Q: What is the target, and where does the binder sit on it?

A: It is tRNA1(Val) A37 N6-methylase TrmN6 from Eubacteriales, possibly just one domain of it. The site combines strands and loops near its N-terminus with a loop and helix near its C-terminus. Every structure and outcome here is computed, and none has been checked by experiment.

Q: I have this target sequence: MAHSAETLYNGTKVFISENHRFGTDAMLLSGFCRPRRAERAVDLCSGCGIVALRWHDLGHRGECLSVELDAEGTDLLEQAVAEQPECGHIRPLNRDLNELKADGGYHLVAANPPYFTGGYVSPEAARATARHEGGCTLEQVAAAAARLLRDGGRFAMCNRPEHLARTCCILSAAGLEPKRLVFAKQTPKDAPWLFLLEAQKNRKPGLRFEPDIYMADETGRPSLQLQAIYRQGM

The starting design is a 75-residue minibinder: KKKLFFSLFEMQMYNIIDEIGLTEEEVEKMTLDQLYDKGKSYLVEKFKGRPNVEEEVSKEETKERVKKFLEDFKQ

Co-folded model of the target and the binder:
């Protein structure tokens, strides 16, 4: 299996492959909601472990469980942890997240699940045509997060803006109340291409809209905001 | 045409340029070798000379990434 390495701002290395890469969304997510130094955290649908490793690069040292169904992704993270002794607090786990048992002690769960496709489909049509082989749904992710989180624990995710309303419904149904929302846009006049959302387990409604993230400045180069996020998070 | 996304490598190059204190004008006048050497020297000092995990990207491959960055920057 061919793979390559990328180095994060503070020197943490991440191994990637053709099937397990990361993009801007993972960098934004891991900077948007991150565990405090000693907090217990989970990176669901972790792929190569970019979110867990980025949290480490940003100073996290508490237990970090990184859950990935595809062994290739877990192997990349295992290699990264083996070669970087300071990352030993990260535990790669090749597991179906639906099999994760309740814990109730984690402070933070994050997921950057694969973007689901399609618009609204009637329940009858969805049952007749649903194809969820080998994948996880947002409902399954939310249920896993709810099992893992302590009361008041945080769940963070990102997705395309058109899925925001449904995402909020799914999270609320799982007891994960949306609390922080940020949009990423190319420039101030563009429509958002991504939302970042933090929810809290068993908390009252009270969604706060935080300032937008702009990718580019007026010259088309990375904004100072984006550059700062890549260095030290949000 | 506006660039929609930036690769991690591109973001790292912008971080390096800022940390070294190079102006846009200075970068626009640089050759590939000048930028490569300054970037490499910065990274060696930042990480105190320790190698990045026993896997080294070839000098040629890294130079090609720097070349593409510089071409885009000068555009």
């Amino acid at each position: 299996m061919a793979h390559s390495a990328e180095t994060l701002y503070n020197g943490t290395k991440v191994f990637i492959s053709e099937n397990h890469r990361f993009g801007t969304d993972a960098m934004l997510l891991s900077g948007f909601c991150r565990p405090r130094r000693a907090e217990r955290a989970v990176d669901l649908c972790s792929g190569c472990g970019i979110v867990a490793l980025r949290w480490h690069d940003l100073g996290h040292r508490g237990e970090c469980l990184s859950v990935e169904l595809d062994a290739e992704g877990t192997d990349l993270l295992e290699q990264a942890v083996a070669e970087q002794p300071e990352c030993g607090h990260i535990r790669p786990l090749n597991r179906d997240l639906n099999e994760l048992k309740a814990d109730g002690g984690y402070h933070l769960v994050a997921a950057n699940p694969p973007y689901f496709t399609g618009g609204y489909v009637s329940p009858e049509a969805a049952r007749a045509t649903a194809r969820h082989e080998g994948g996880c749904t947002l409902e399954q992710v939310a249920a896993a997060a709810a099992r893992l989180l302590r009361d008041g624990g945080r769940f963070a995710m990102c997705n395309r803006p058109e899925h925001l309303a449904r995402t909020c419904c799914i999270l609320s149904a799982a007891g994960l109340e949306p609390k922080r929302l940020v949009f990423a846009k190319q420039t101030p006049k563009d429509a958002p291409w991504l939302f970042l959302l933090e929810a809290q387990k068993n908390r009252k409604p009270g969604l706060r809209f935080e300032p937008d993230i702009y990718m580019a400045d007026e010259t088309g180069r990375p904004s100072l905001q984006l550059q700062a996020i890549y260095r030290q998070g949000m | 045409k506006k660039k929609l996304f930036f690769s991690l490598f591109e973001m790292q190059m912008y971080n390096i340029i800022d940390e070294i204190g190079l102006t846009e004008e200075e970068v626009e006048k640089m050759t590939l070798d000048q930028l490569y050497d300054k970037g490499k020297s910065y990274l060696v000092e930042k990480f105190k000379g320790r190698p990045n995990v026993e896997e080294e990207v070839s000098k040629e491959e890294t130079k090609e990434r720097v070349k593409k960055f510089l071409e885009d920057f000068k555009q």

What does V53A do in the binder?

A: V53, in the fourth helix, only grazes target K13 and E83. The replacement is predicted to be neutral, so the starting design remains the baseline, the best design so far. Alanine makes no lasting target contact, suggesting that little depends on this position.

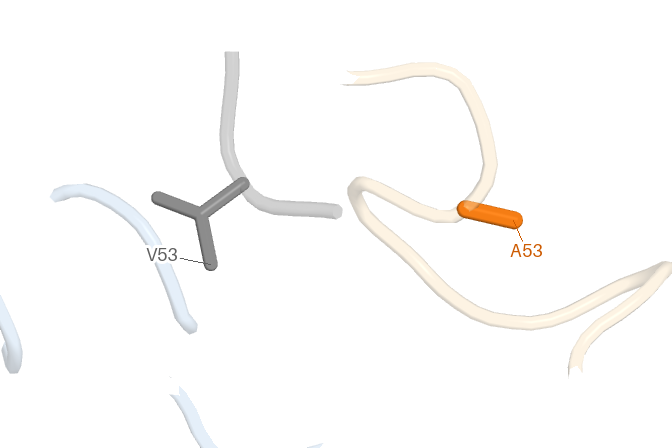
V53A with the old binder laid onto the new pose, the old side chain gray and the new one orange; target residues, blue in close-ups, are too distant to be drawn here. Dashes in these pictures mark polar contacts in a single prediction; the discussion ignores those that don't recur across predictions.

Q: What about Y14D?

A: Y14, in the first helix, rests against target R221 and P222. Predicted binding is much weaker, and the mutant has no reliable placement. A short, charged aspartate probably cannot cover the proline and the arginine's hydrocarbon stem as the ring does.

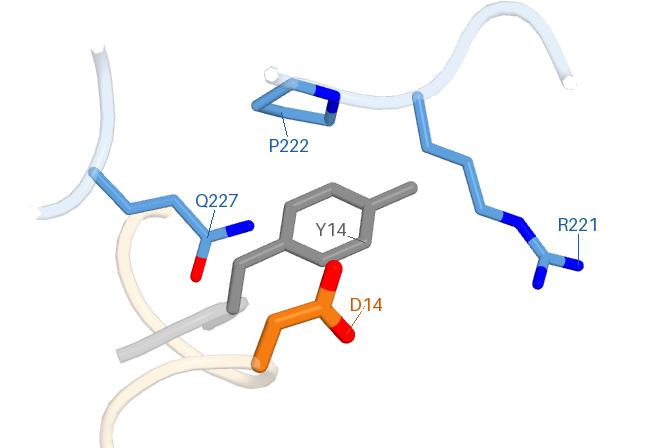
Y14D laid onto the earlier design's pose, with target R221, P222 and Q227.

Q: And M11N, a turn away?

A: M11 nestles among target P222, L226, Q227 and Y230. Computed binding goes down sharply, leaving no trustworthy pose. The likely problem is that a polar amide gives up water to enter a largely nonpolar patch.

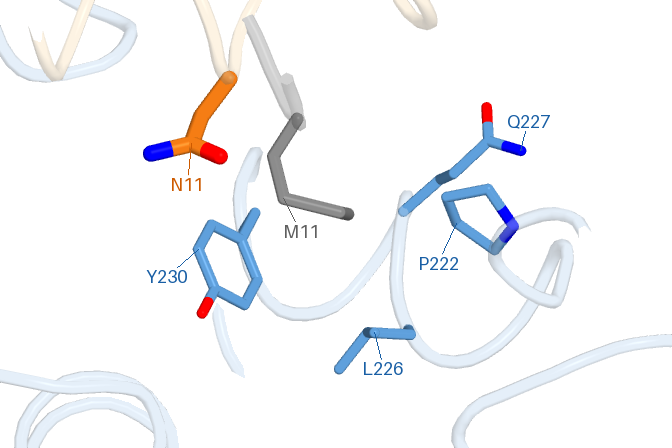
M11N laid onto the earlier design's pose, with target P222, L226, Q227 and Y230.

Q: How does E24D fare?

A: E24, in the second helix, lies against target R221 and forms a salt bridge with it. Predicted binding is about the same, and the baseline stays. Aspartate loses the packing but keeps the bridge, so charge may matter more than length.

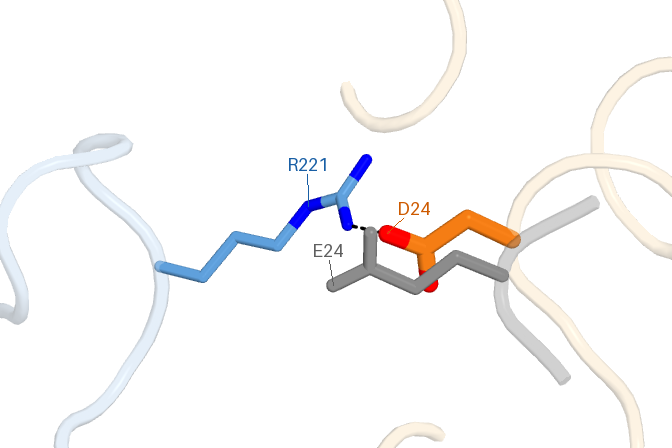
E24D beside target R221.

Q: What happens with L8E?

A: The binder's L8, in the first helix, touches target E6, L8, F22 and Y230. This replacement is predicted to be deleterious. Glutamate keeps those neighbours except the target's L8, but its charge probably sits poorly beside aromatic rings and the acidic target E6.

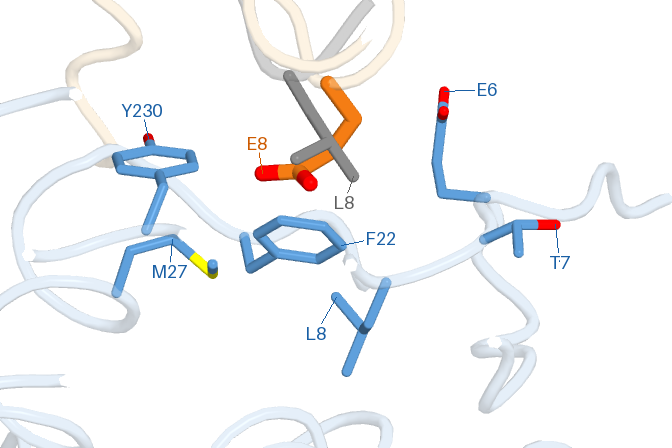
L8E with target E6, T7, L8, F22, M27 and Y230.

Q: Back at position 14, what about Y14M?

A: This again removes the ring lying on target R221 and P222. Computed binding goes far down, and no dependable pose emerges. Since both methionine and aspartate fare badly, the flat tyrosine ring seems to supply something that a flexible nonpolar chain cannot.

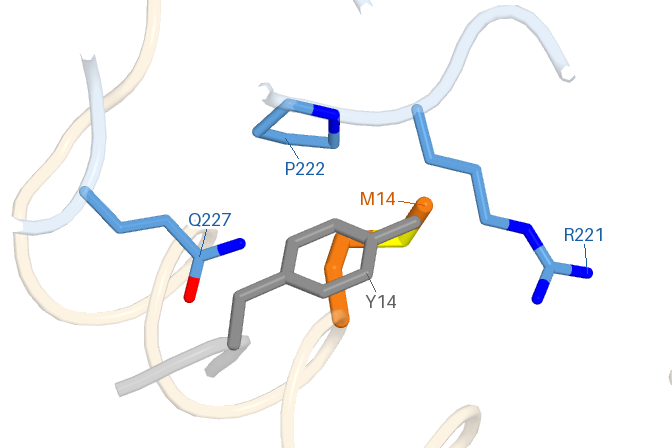
Y14M with target R221, P222 and Q227.

Q: What does F47W do?

A: F47, in the third helix, covers target N10 and G11. Predicted binding is weaker. Tryptophan keeps both contacts and also reaches target T7, so lost contact is not the explanation; the larger ring may fit this turn less comfortably.

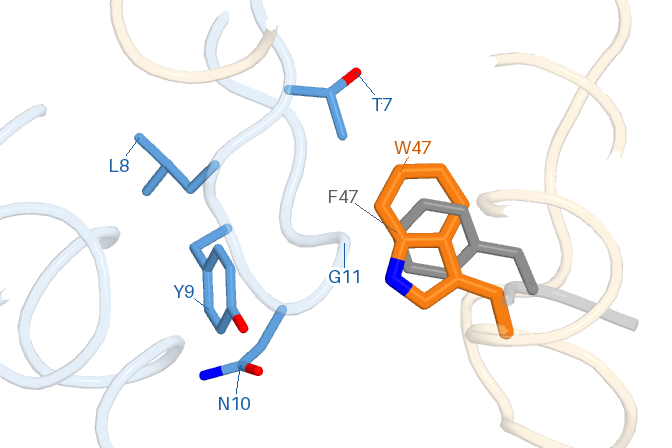
F47W with target T7 through G11.

Q: And R65K?

A: R65, in the fifth helix, forms a salt bridge with target E6. Computed binding hardly moves, and the replacement is not kept. Lysine has no persistent partner, while binder F5 picks up target T24 and binder Y14 picks up target Q227. Either the bridge is dispensable or these gains offset it.

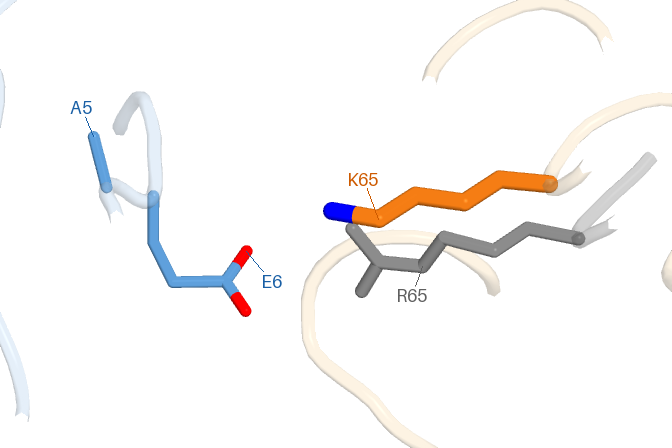
R65K with target A5 and E6.

Q: How about F6D?

A: F6, in the binder's opening loop, presses against target R221, P222 and L226. Computed binding goes down. The pose shifts, aspartate merely brushes target G23 and T24, and binder F5 leaves target W193. The ring at position 6 probably helps hold this loop in place.

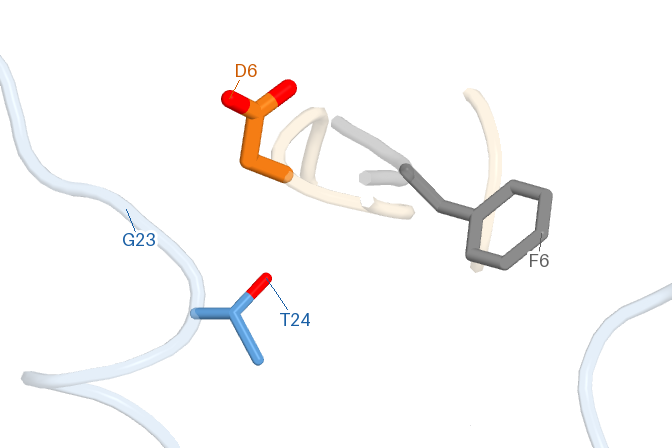
F6D with the old binder laid onto the new pose, showing target G23 and T24.

Q: What about L4S in the same loop?

A: L4 leans on target Q186. The change is predicted to be neutral, leaving the baseline as it is. Serine scarcely reaches that glutamine, so the leucine's contact appears to add little.

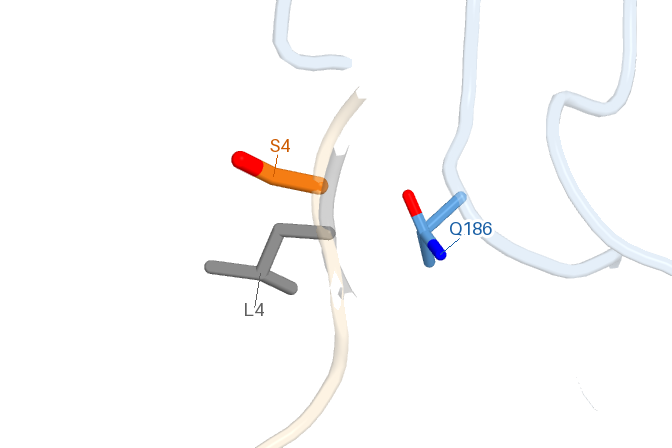
L4S beside target Q186.

Q: And F5K next door?

A: F5 lies against target W193. Predicted binding is stronger, and this mutant becomes the baseline. Lysine still contacts the tryptophan, and binder R50 gains a hydrogen bond to the backbone of target G11. A positive charge can pair well with an aromatic ring, although the gain could also come through that distant bond.

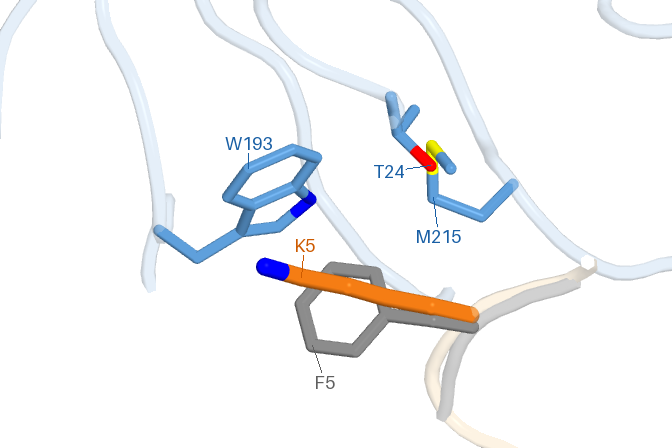
F5K with target T24, W193 and M215.

Q: What does M11V do on that baseline?

A: M11 still sits among target P222, L226, Q227 and Y230. The replacement is predicted to be beneficial and is carried forward with F5K. Valine keeps all those contacts but L226. Binder Y14 and N15 now touch target Q227, with N15 also hydrogen bonding to its backbone, while binder E24 loses its packing against target R221. A compact side chain may let the helix settle closer, provided it is nonpolar, unlike asparagine.

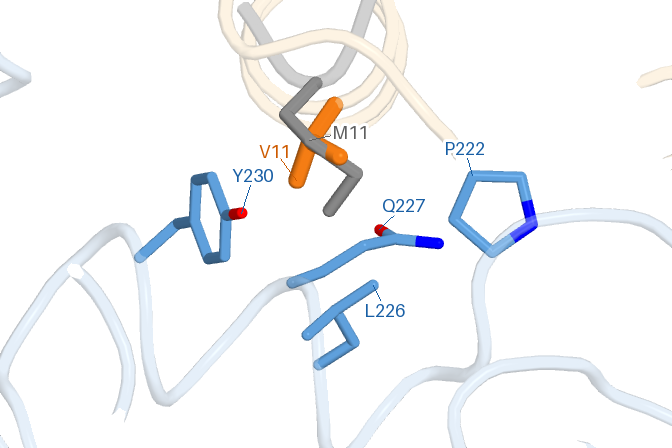
M11V with target P222, L226, Q227 and Y230.

Q: How does N15L fare?

A: N15, in the first helix, touches target Y9 and Q227, and hydrogen bonds to target R231 and the Q227 backbone. Computed binding is essentially unchanged, so asparagine stays. Leucine packs against target Y9, Q227, Y230 and R231. Binder D18 and E19 gain salt bridges to target R231, and binder Q12 bonds to the target Y9 backbone, but binder R50 loses its bond to target G11. The gains and losses seem to cancel.

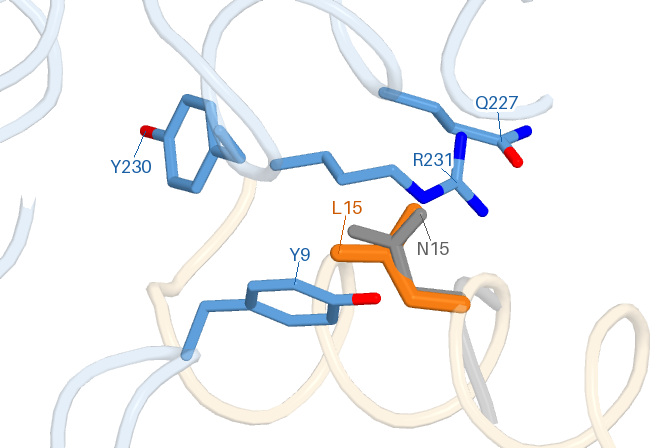
N15L with target Y9, Q227, Y230 and R231.

Q: What about R50A?

A: R50 reaches from a binder loop to hydrogen bond with the backbone of target N10 and G11. Predicted binding is far weaker, and the mutant cannot be placed with confidence. Alanine's side chain cannot make those bonds, which suggests that they secure this side of the interface.

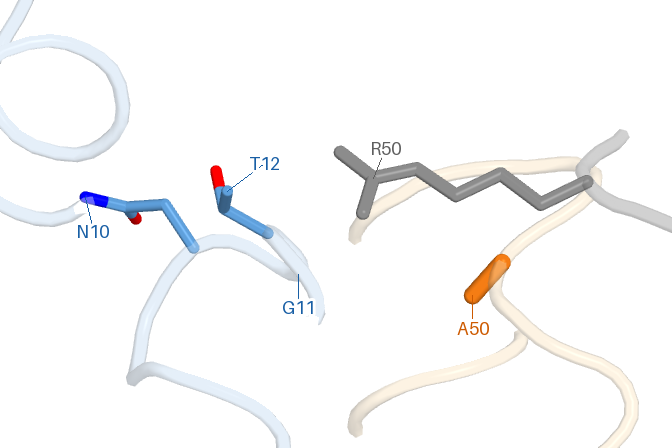
R50A laid onto the earlier design's pose, with target N10, G11 and T12.

Q: And Q12K?

A: In the current baseline, Q12 of the first helix rests on target Y9. The replacement is predicted to be strongly deleterious. Lysine keeps that contact, bonds to the target T7 backbone and uses its own backbone to bond to Y9. Binder F6 gains a backbone bond to target Y230, while binder L8 leaves target E6 and binder E19 loses its bond to target Y9. These mixed changes do not readily explain so large a drop.

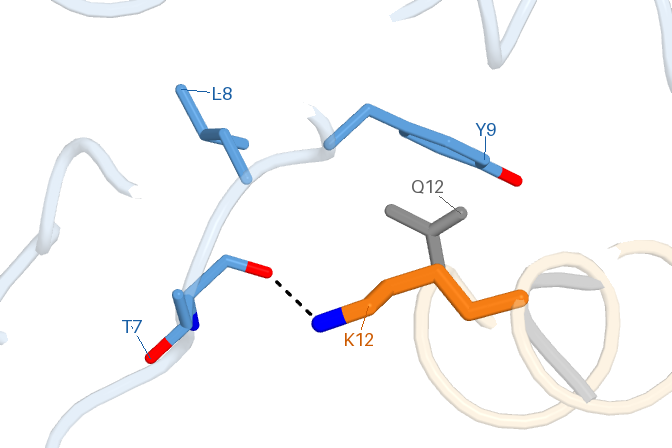
Q12K with target T7, L8 and Y9.

Q: What happens with F47Y?

A: F47 still covers target N10 and G11. Computed binding goes down, even though tyrosine keeps both contacts, touches target Y9 and hydrogen bonds to its backbone. The contacts alone do not account for this. Together with F47W, it hints that this spot prefers a ring without extra bulk or polarity.

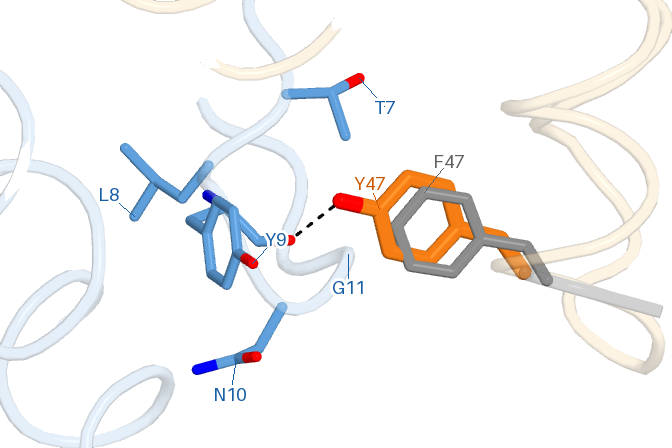
F47Y with target T7 through G11.

Q: How about Q12E?

A: This replaces the glutamine lying on target Y9. Predicted binding is weaker. Glutamate only skims target T7, L8 and Y9. As lysine also loses ground, an uncharged side chain probably suits this position better than either charge.

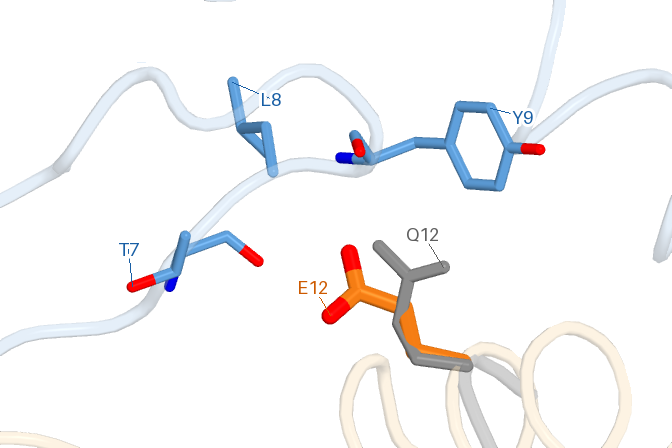
Q12E with target T7, L8 and Y9.

Q: What does L8F do?

A: The binder's L8 now contacts target E6, F22 and Y230. The replacement is predicted to be neutral and is not kept. Phenylalanine retains these neighbours and adds target T7, L8 and M27. Set beside L8E, this suggests that nonpolar character matters more here than extra contact.

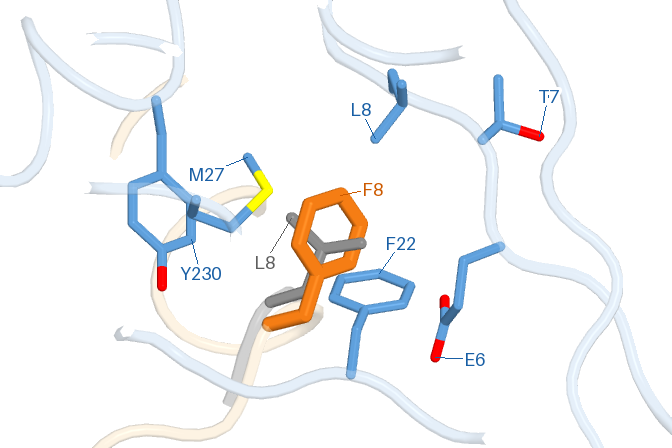
L8F with target E6, T7, L8, F22, M27 and Y230.

Q: Which design comes out best overall?

A: The one carrying F5K and M11V. Its predicted binding is stronger than the starting design's, and its interface is modelled with confidence.

Its sequence is: KKKLKFSLFEVQMYNIIDEIGLTEEEVEKMTLDQLYDKGKSYLVEKFKGRPNVEEEVSKEETKERVKKFLEDFKQ

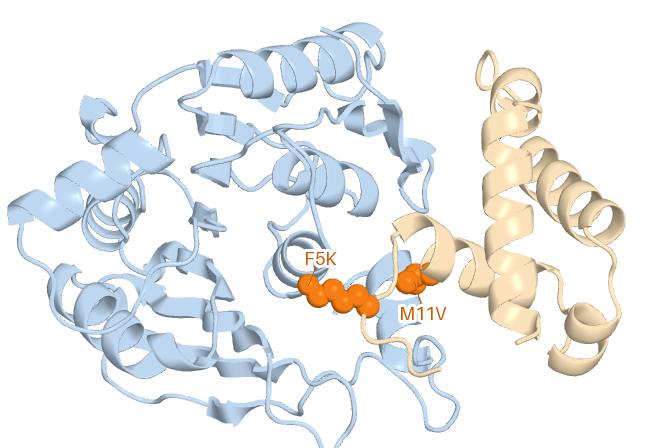
The whole final complex, with the target pale blue, the binder pale orange and the side chains changed by F5K and M11V as orange spheres.

Q: So what does this target want from a binder?

A: The predictions favor nonpolar cover over the target surface formed by R221, P222, L226, Q227 and Y230. The binder supplies it with phenylalanine at 6, a compact valine at 11 and tyrosine at 14. Leucine or phenylalanine at 8 extends that cover to target F22.

Along target Y9, N10 and G11, they favor an uncharged glutamine at binder position 12, phenylalanine at 47 and an arginine at 50 that bonds to the target backbone. Lysine is preferred to phenylalanine at 5, although it has no steady target contact in the final model. Binder positions 4, 53 and 65 tolerate the replacements tried, 24 accepts either acid opposite target R221, and 15 can trade hydrogen bonds for packing.

They disfavor acidic side chains at binder positions 6, 8 and 14, asparagine at 11, either charge at 12, methionine in place of the ring at 14, larger rings at 47 and trimming R50 to alanine. Added contacts alone are a poor guide, since several mutants gain them without stronger predicted binding.